Interviewer: The target is an SH3b domain-containing protein from Winogradskyella sp. J14-2.

Target sequence: MFNSLLAQQNDNQDCEFKPFEVYINDTDIYSNLRDAPNGDIVFKINNKLSDNSVLTVIGYKNGWFKVNEINGIYYNFTLSDVEVWIHQSIVDTAFTYSTDLLDKPKGKKVVTIPQETTGGFSILDMHCNWIKLKTKDGTGWVPSEKLCGSPVTTCP

Starting minibinder: MIEEIEEKLEAKLEEIDPDDLDNPDNRKLYRLVAGFLVISPSEKQLKTPEFEEEFKEMAESPDPETRELGKEIVKLIKSL

Folding the sequences together gives this model.
């Protein structure tokens, strides 16, 4: 276990991103998935046919989420051969349990969101595993591990 | 042309009994057909090996109607 070469880690990544789930919340019949932030459309999610479509987020850049999985009740698509991005304005998230929103990552509590509050929280920003949410009770940061991608039945 | 593929898959979706998804072959077919219609791949994505392999597998189905549909879709994709 004395491998001194472990120091050759990638120094361009200064924090760890933890994947999490979001769901589509869009008033349009089709929600666009693109090959880059603001790129060309590669998929159009048909919201009329989609039941509980959940996206697994693996990255974030300037208001865009990179996703590698699209899950529904009867389908699962892994997007390993193409980059797929969705704009944060057409996805929402939810809480599993009562949680505190903080004024910055690892900061001070601004407000506590009660457990009975459902999803539909706007996502304003992200840093590492911290997500900035706007809710009716306030705006603040929460760890991605507190989130649930579907407001209905998929959360513990 | 993508519209023609979608129309054929919509017709097939109506034929699949949603109560018979315990059968793994029906479940796999349903996932491909319903999933395609939900995610609506672009022409560029439809030509990728991932989608090509899915419809080639459909075109080799032991069920004659599914097999012929798969062959039609593979032909339509090649014509894009």
């Amino acid at each position: 276990m004395f491998n001194s070469l472990l120091a050759q880690q990638n120094d361009n990544q200064d924090c760890e991103f933890k994947p999490f789930e979001v769901y589509i919340n869009d008033t349009d019949i089709y929600s666009n998935l693109r090959d880059a932030p603001n790129g060309d459309i590669v998929f159009k999610i048909n919201n009329k046919l989609s039941d509980n479509s959940v996206l697994t987020v693996i990255g974030y850049k300037n208001g865009w989420f990179k996703v590698n999985e699209i899950n529904g009740i009867y389908y699962n698509f892994t997007l390993s051969d193409v980059e797929v991005w969705i704009h944060q304005s057409i996805v929402d998230t939810a809480f599993t349990y009562s949680t505190d929103l903080l004024d910055k990552p690892k900061g001070k509590k601004v407000v506590t969101i009660p457990q009975e509050t459902t999803g539909g929280f706007s996502i304003l920003d992200m840093h590492c595993n911290w997500i900035k949410l706007k809710t009716k009770d306030g705006t603040g940061w929460v760890p991605s591990e507190k989130l649930c991608g579907s407001p209905v039945t998929t959360c513990p | 042309m993508i519209e023609e593929i979608e129309e054929k898959l919509e017709a097939k979706l109506e034929e699949i009994d949603p109560d018979d998804l315990d059968n793994p072959d029906n479940r796999k077919l349903y996932r491909l057909v319903a999933g395609f219609l939900v995610i609506s791949p672009s022409e560029k994505q439809l030509k990728t090996p991932e989608f090509e392999e899915e419809f080639k597998e459909m075109a080799e189905s032991p069920d004659p109607e599914t097999r012929e549909l798969g062959k039609e879709i593979v032909k339509l994709i090649k014509s894009l």

Designer: All structures and effects on binding discussed here are computed predictions, not laboratory measurements.

Interviewer: What happens with V38E and S42V in the binder?

Designer: That variant comes out far behind the starting design in the prediction. Binder V38, on helix 2, originally rests against target L49, S50 and Y75, while binder S42, in a loop, hydrogen-bonds to the backbone of target V42. The variant cannot be placed reliably on the target. A charge beside nonpolar groups could be responsible, as could the loss of the serine hydroxyl. The starting design remains our template, the best so far.

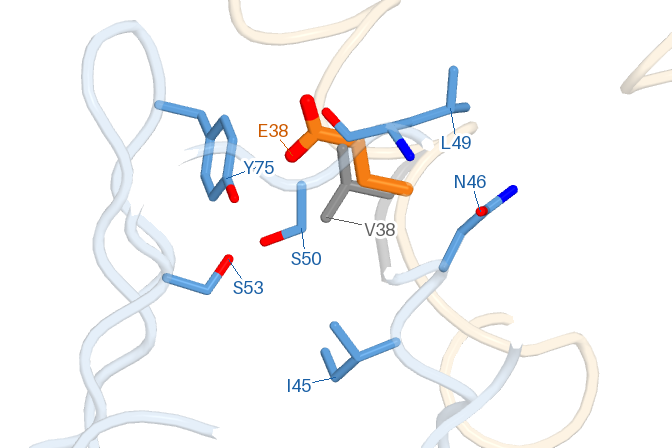
V38E is laid onto the earlier design's pose, with the old side chain gray, the new one orange, and target residues including L49, S50 and Y75 blue. Here and below, any dashes link polar atoms that lie close in one sampled model; the text goes by what most predictions agree on, which may be fewer bonds.

Interviewer: How about L21Y with Y30D?

Designer: By the model, it is less likely to bind. The binder's L21, in a loop, and Y30, on helix 2, both lean on target Y74 in the template, and the variant's position is uncertain. Aspartate is probably a poor partner for that aromatic ring, though the larger residue at 21 may also matter.

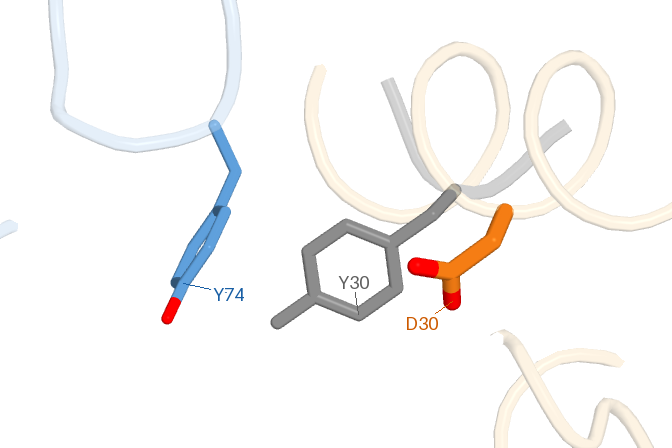
Binder mutation Y30D is shown with target Y74.

Interviewer: And Y30V with S40Y?

Designer: This falls far behind in the prediction. Binder S40 lies on a short strand and hydrogen-bonds to the backbone of target K44. Tyrosine might crowd that pairing, while valine at binder position 30 offers target Y74 less surface. With no dependable complex to inspect, both ideas are guesses.

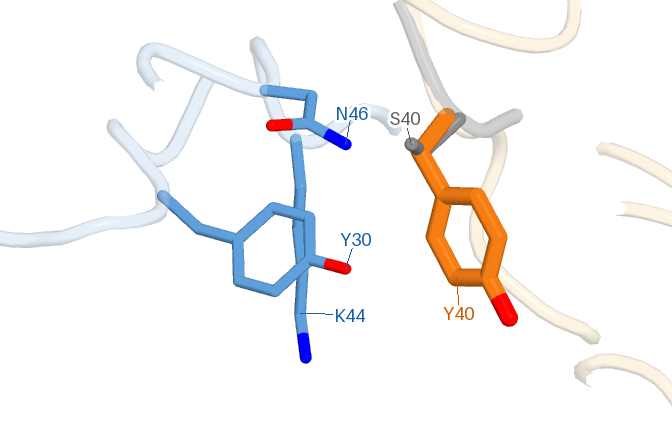
Binder mutation S40Y appears with target Y30, K44 and N46.

Interviewer: What do L37R and K44E do?

Designer: They make binding much less likely, by the model. Binder L37, on helix 2, only grazes target N46 and L49, while binder K44, on helix 3, forms a salt bridge with target D35. Reversing that charge could turn attraction into repulsion, but the model settles on no arrangement, and the arginine may share the blame.

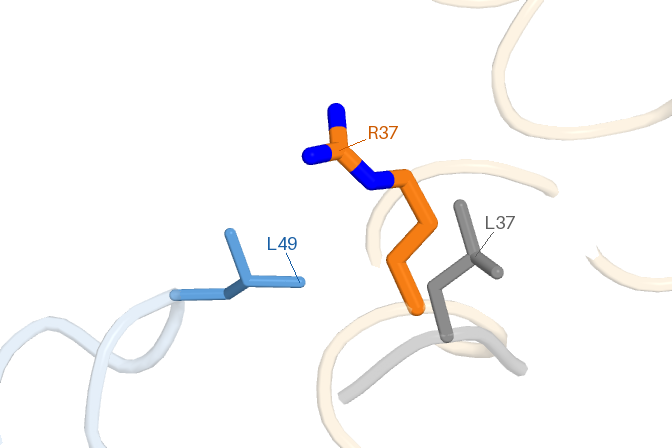
Binder mutation L37R is drawn beside target L49.

Interviewer: What about Y30M with L37Q?

Designer: The prediction puts it far behind the template. One mutation removes the ring that meets target Y74, and the other puts a polar amide near target L49. Either might weaken nonpolar packing, although there is no trustworthy pose to confirm it.

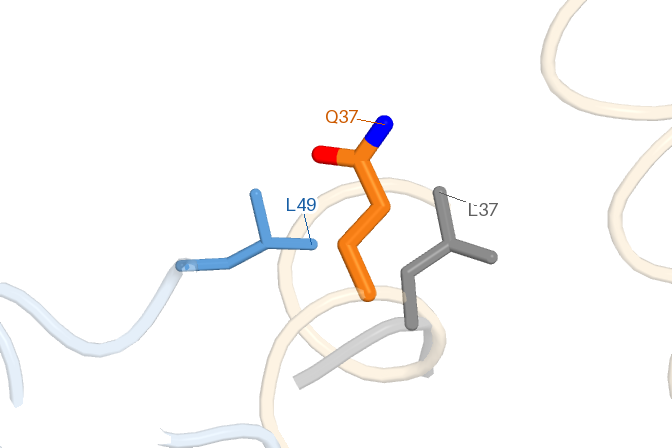
Binder mutation L37Q is shown near target L49.

Interviewer: How does L13Y fare alone?

Designer: It comes out about level in the prediction. Neither leucine nor tyrosine at this site on the binder's helix 1 keeps a steady contact with the target, which fits the lack of change. The template stays as it is.

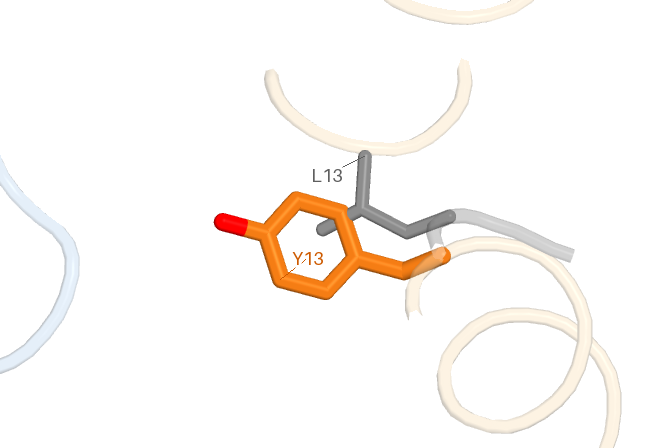
Binder mutation L13Y is shown with no target residue close enough to draw.

Interviewer: What comes of V38S with S40I?

Designer: This variant comes out ahead in the prediction and becomes the template. Binder I40 keeps the backbone pairing with target K44 and now lies against target Y30, a ring that suits a nonpolar side chain. Binder S38 still holds its backbone hydrogen bond to target N46 and touches Y75, but lets go of L49 and S50. Nearby, the backbone of binder L37 gains a hydrogen bond to target N46, while binder I39 loses its backbone bond to target K44 and its contact with I45.

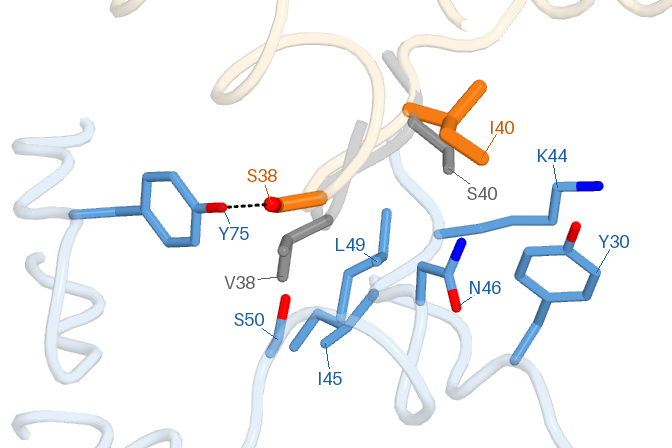
Binder mutations V38S and S40I appear with target residues including Y30, K44, N46 and Y75.

Interviewer: What if S38V puts the valine back?

Designer: Binding is about as likely as before, by the model. Valine regains target L49 and S50, while the bond from binder L37 to target N46 disappears. Because this variant differs from the start only by S40I, the isoleucine probably accounts for most of the earlier gain. The template keeps S38.

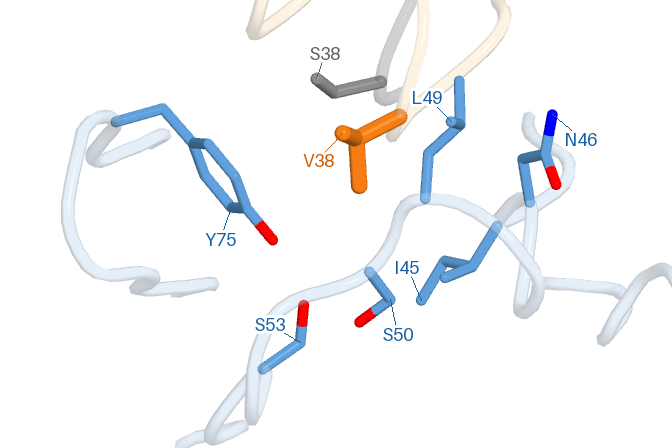
Binder mutation S38V is drawn with target residues including N46, L49, S50 and Y75.

Interviewer: And G35F with S38L?

Designer: That pair lands behind in the prediction. Binder G35, on helix 2, hardly reaches target Y75, whereas phenylalanine meets target F43 and F77. Binder L38 retains the contacts with target N46 and Y75 and adds S50. These added contacts do not explain the setback.

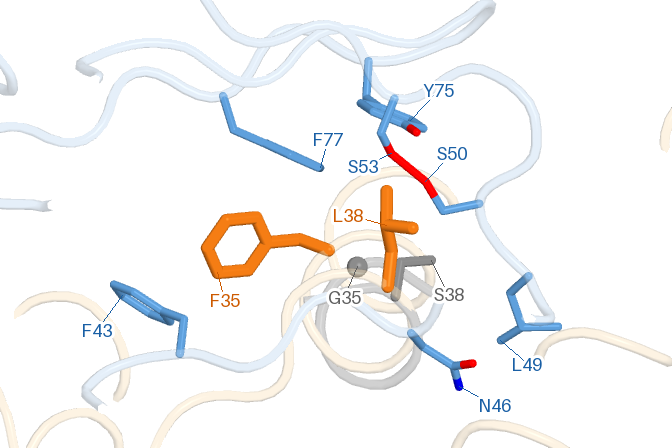
Binder mutations S38L and G35F are shown with target residues including F43, S50, Y75 and F77.

Interviewer: How do I40L and P41S fare?

Designer: The model makes this variant far less likely to bind. On the template's strand, I40 sits against target Y30 and P41 against target F43, but the variant finds no convincing placement. Leucine branches differently from isoleucine, and serine lacks proline's rigid ring, so the strand may lose both its fit and its shape.

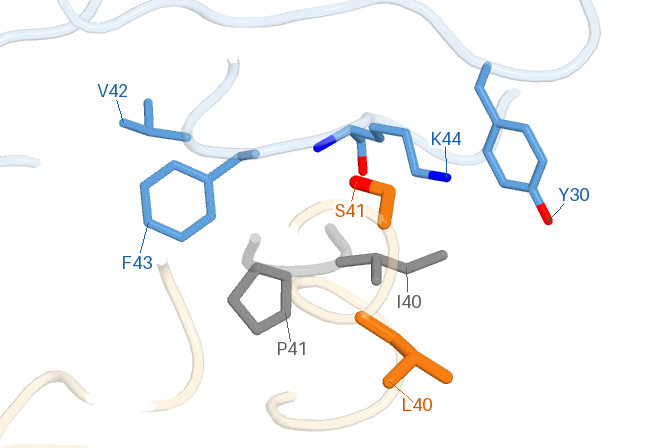
P41S and I40L are laid onto the earlier design's pose beside target Y30, V42, F43 and K44.

Interviewer: What about A34L with L46V?

Designer: It is more likely to bind, by the model, and both mutations enter the template. Binder A34, on helix 2, only brushes target Y75, while the longer leucine reaches target Y74. Binder position 46, on helix 3, has no lasting target contact before or after. Covering the tyrosine is a plausible reason for the gain, but neither mutation is tested alone.

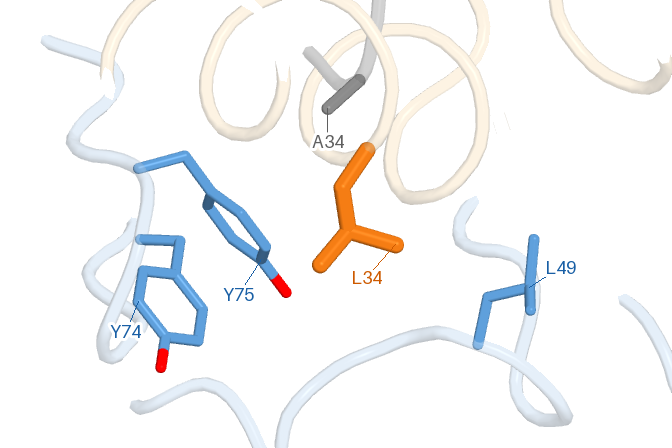
Binder mutation A34L appears with target L49, Y74 and Y75.

Interviewer: What follows from L37S and Q45L?

Designer: The variant drops far behind in the prediction. Binder position 37 stays at the fringe of target N46 and L49. On helix 3, binder L45 keeps the glutamine's contacts with target V42 and F43 and adds V82. Elsewhere, binder E6 gains a salt bridge to target K44, and binder L13 and I39 meet target L49 and I45, respectively. However, binder Y30 leaves target Y74, and binder I40 leaves target Y30. Those tyrosine contacts may be worth more than everything gained.

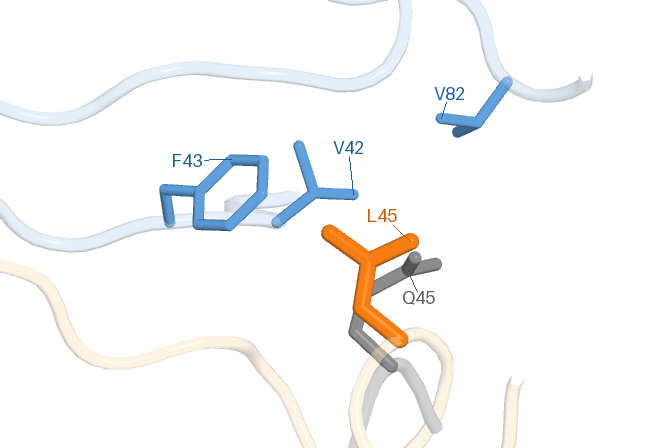
Binder mutation Q45L is drawn with target V42, F43 and V82.

Interviewer: And R27V with Y30F?

Designer: The prediction is essentially unchanged, so the template stands. Binder position 27, on helix 2, makes no consistent target contact in either design. Binder F30 rests on target Y74 as the tyrosine does, which suggests that the ring matters more than its hydroxyl.

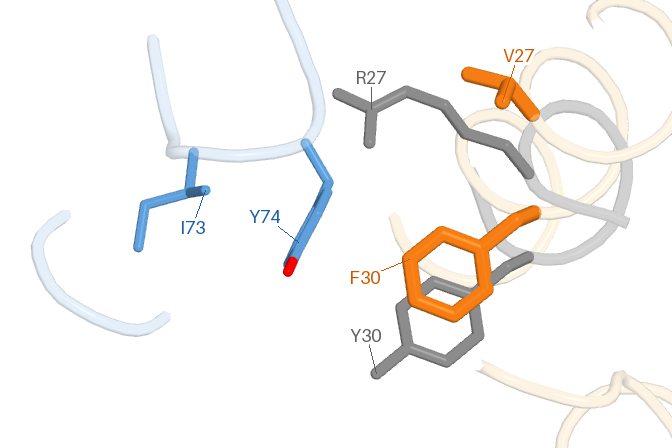
Binder mutations Y30F and R27V are shown with target I73 and Y74.

Interviewer: What happens with S42E and Q45N?

Designer: Binding becomes much less likely, by the model. In the template, S42 hydrogen-bonds to the backbone of target V42, and Q45 lies against target V42 and F43. The variant has no reliable bound position. Glutamate cannot donate a hydrogen bond as the serine hydroxyl can, and asparagine may be too short to replace glutamine, so either could contribute.

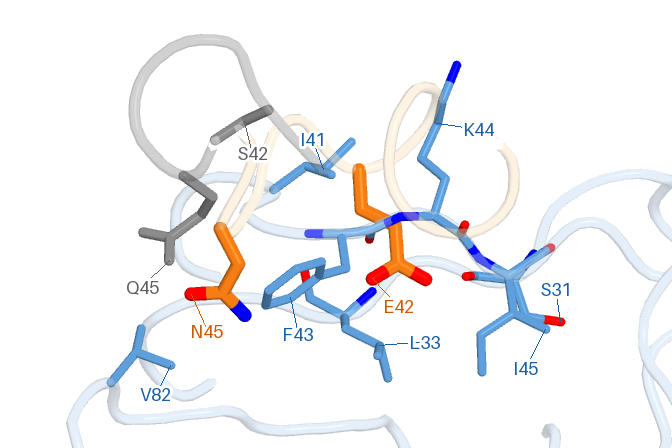
S42E and Q45N are laid onto the earlier design's pose among target residues including I41, F43, K44 and V82.

Interviewer: How about Y30I with I40W?

Designer: It trails far behind in the prediction. The template's contacts at stake are binder Y30 with target Y74 and binder I40 with target Y30, and the model is unsure where the variant sits. Isoleucine lacks a flat aromatic face, and tryptophan may be too bulky for the strand site.

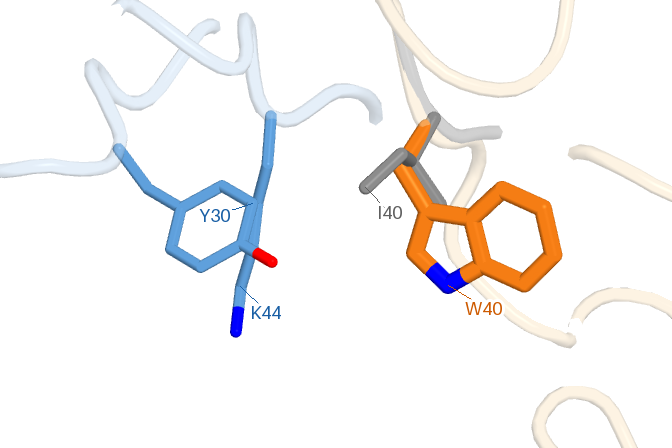
Binder mutation I40W appears beside target Y30 and K44.

Interviewer: What does R31S do?

Designer: It moves ahead in the prediction and is carried into the template. Before the mutation, binder R31 on helix 2 both touches target Y74 and hydrogen-bonds to its backbone. Serine keeps a hydrogen bond there and gives up the packing. The gain belongs to this mutation, though the contacts alone do not explain it. Perhaps a short side chain makes the bond without the cost of ordering a flexible arginine.

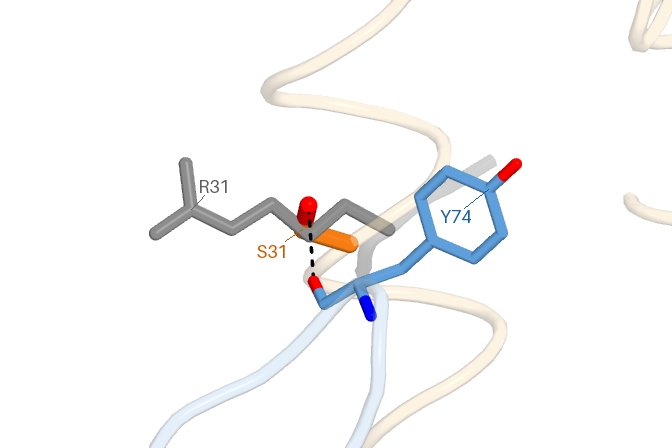
Binder mutation R31S is shown with target Y74.

Interviewer: And R27Y with S38V?

Designer: Variant and template are roughly tied in the prediction, so neither mutation is kept. Binder R27 touches target Y74 in this template, and tyrosine does likewise. Binder V38 adds target L49 to the serine's contacts with N46, S50 and Y75, and binder I40 gains packing against target K44, with no evident benefit.

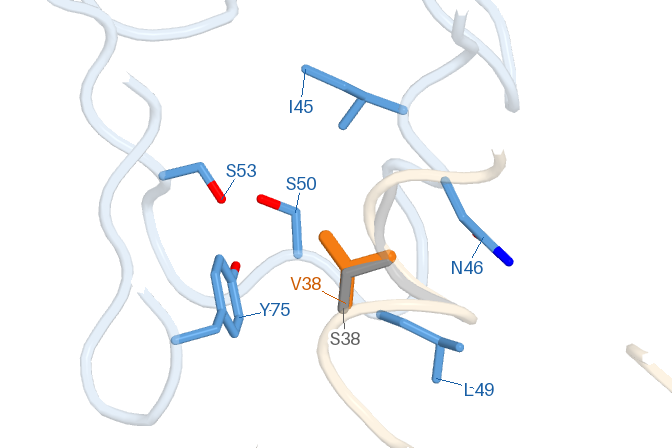
Binder mutation S38V appears with target residues including N46, L49, S50 and Y75.

Interviewer: What about S38V alone on this template?

Designer: Here it comes out behind in the prediction. Valine again keeps the backbone bond to target N46 and the contacts with S50 and Y75 while adding L49, so the contacts offer no clear cause. The same mutation is neutral on an earlier template and alongside R27Y, which suggests that its effect depends on the rest of the binder.

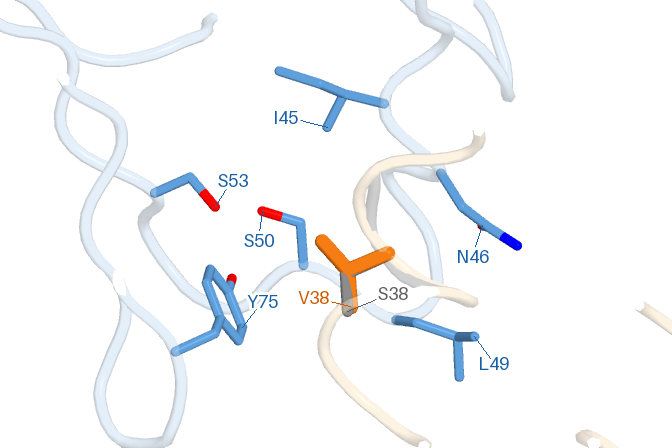
Binder mutation S38V is drawn among target I45, N46, L49, S50, S53 and Y75.

Interviewer: Which design is best overall?

Designer: The template carrying R31S, A34L, V38S, S40I and L46V. It comes out far ahead of the start in the prediction, and its interface is modelled with confidence.

Final sequence: MIEEIEEKLEAKLEEIDPDDLDNPDNRKLYSLVLGFLSIIPSEKQVKTPEFEEEFKEMAESPDPETRELGKEIVKLIKSL

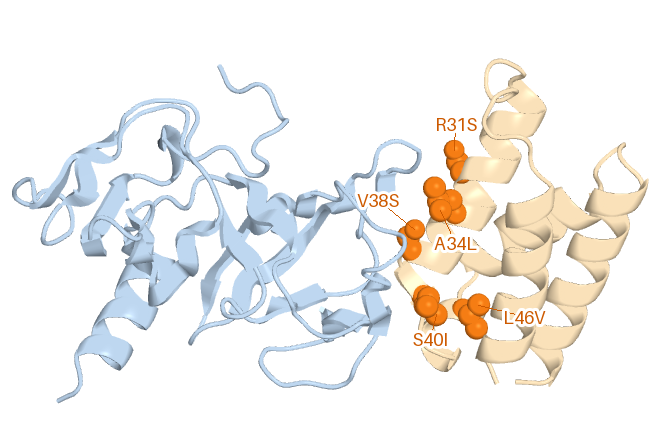
The whole final complex is shown with the target pale blue, the binder pale orange, and side chains that differ from the start as orange spheres.

Interviewer: What does this target want from a binder?

Designer: The predictions favor backbone pairing surrounded by packing on aromatic rings. Binder positions 38, 40 and 42 pair with the backbone of target N46, K44 and V42, respectively. Serine at 38 matches or beats valine, isoleucine at 40 reaches target Y30, and serine at 42 supplies a further hydrogen bond. Binder I39, P41, Q45 and F51 gather around target F43, with the nonpolar I39 also meeting target I70, Y75 and F77.

Target Y74 is the other focus, surrounded by binder L21, R27, Y30 and L34. There the model favors an aromatic ring at binder position 30, a small hydrogen-bonding serine at 31 and probably leucine at 34.

The predictions disfavor variants that remove the binder's ring at 30, put polar residues at 37, place glutamate at 38 or a large aromatic at 40, or replace P41, S42, K44 or Q45. Each of those warnings comes from paired mutations, so individual blame is uncertain. Extra contacts alone do not ensure better predicted binding, and the safer course is to preserve the backbone pairing and keep target Y30, F43 and Y74 covered.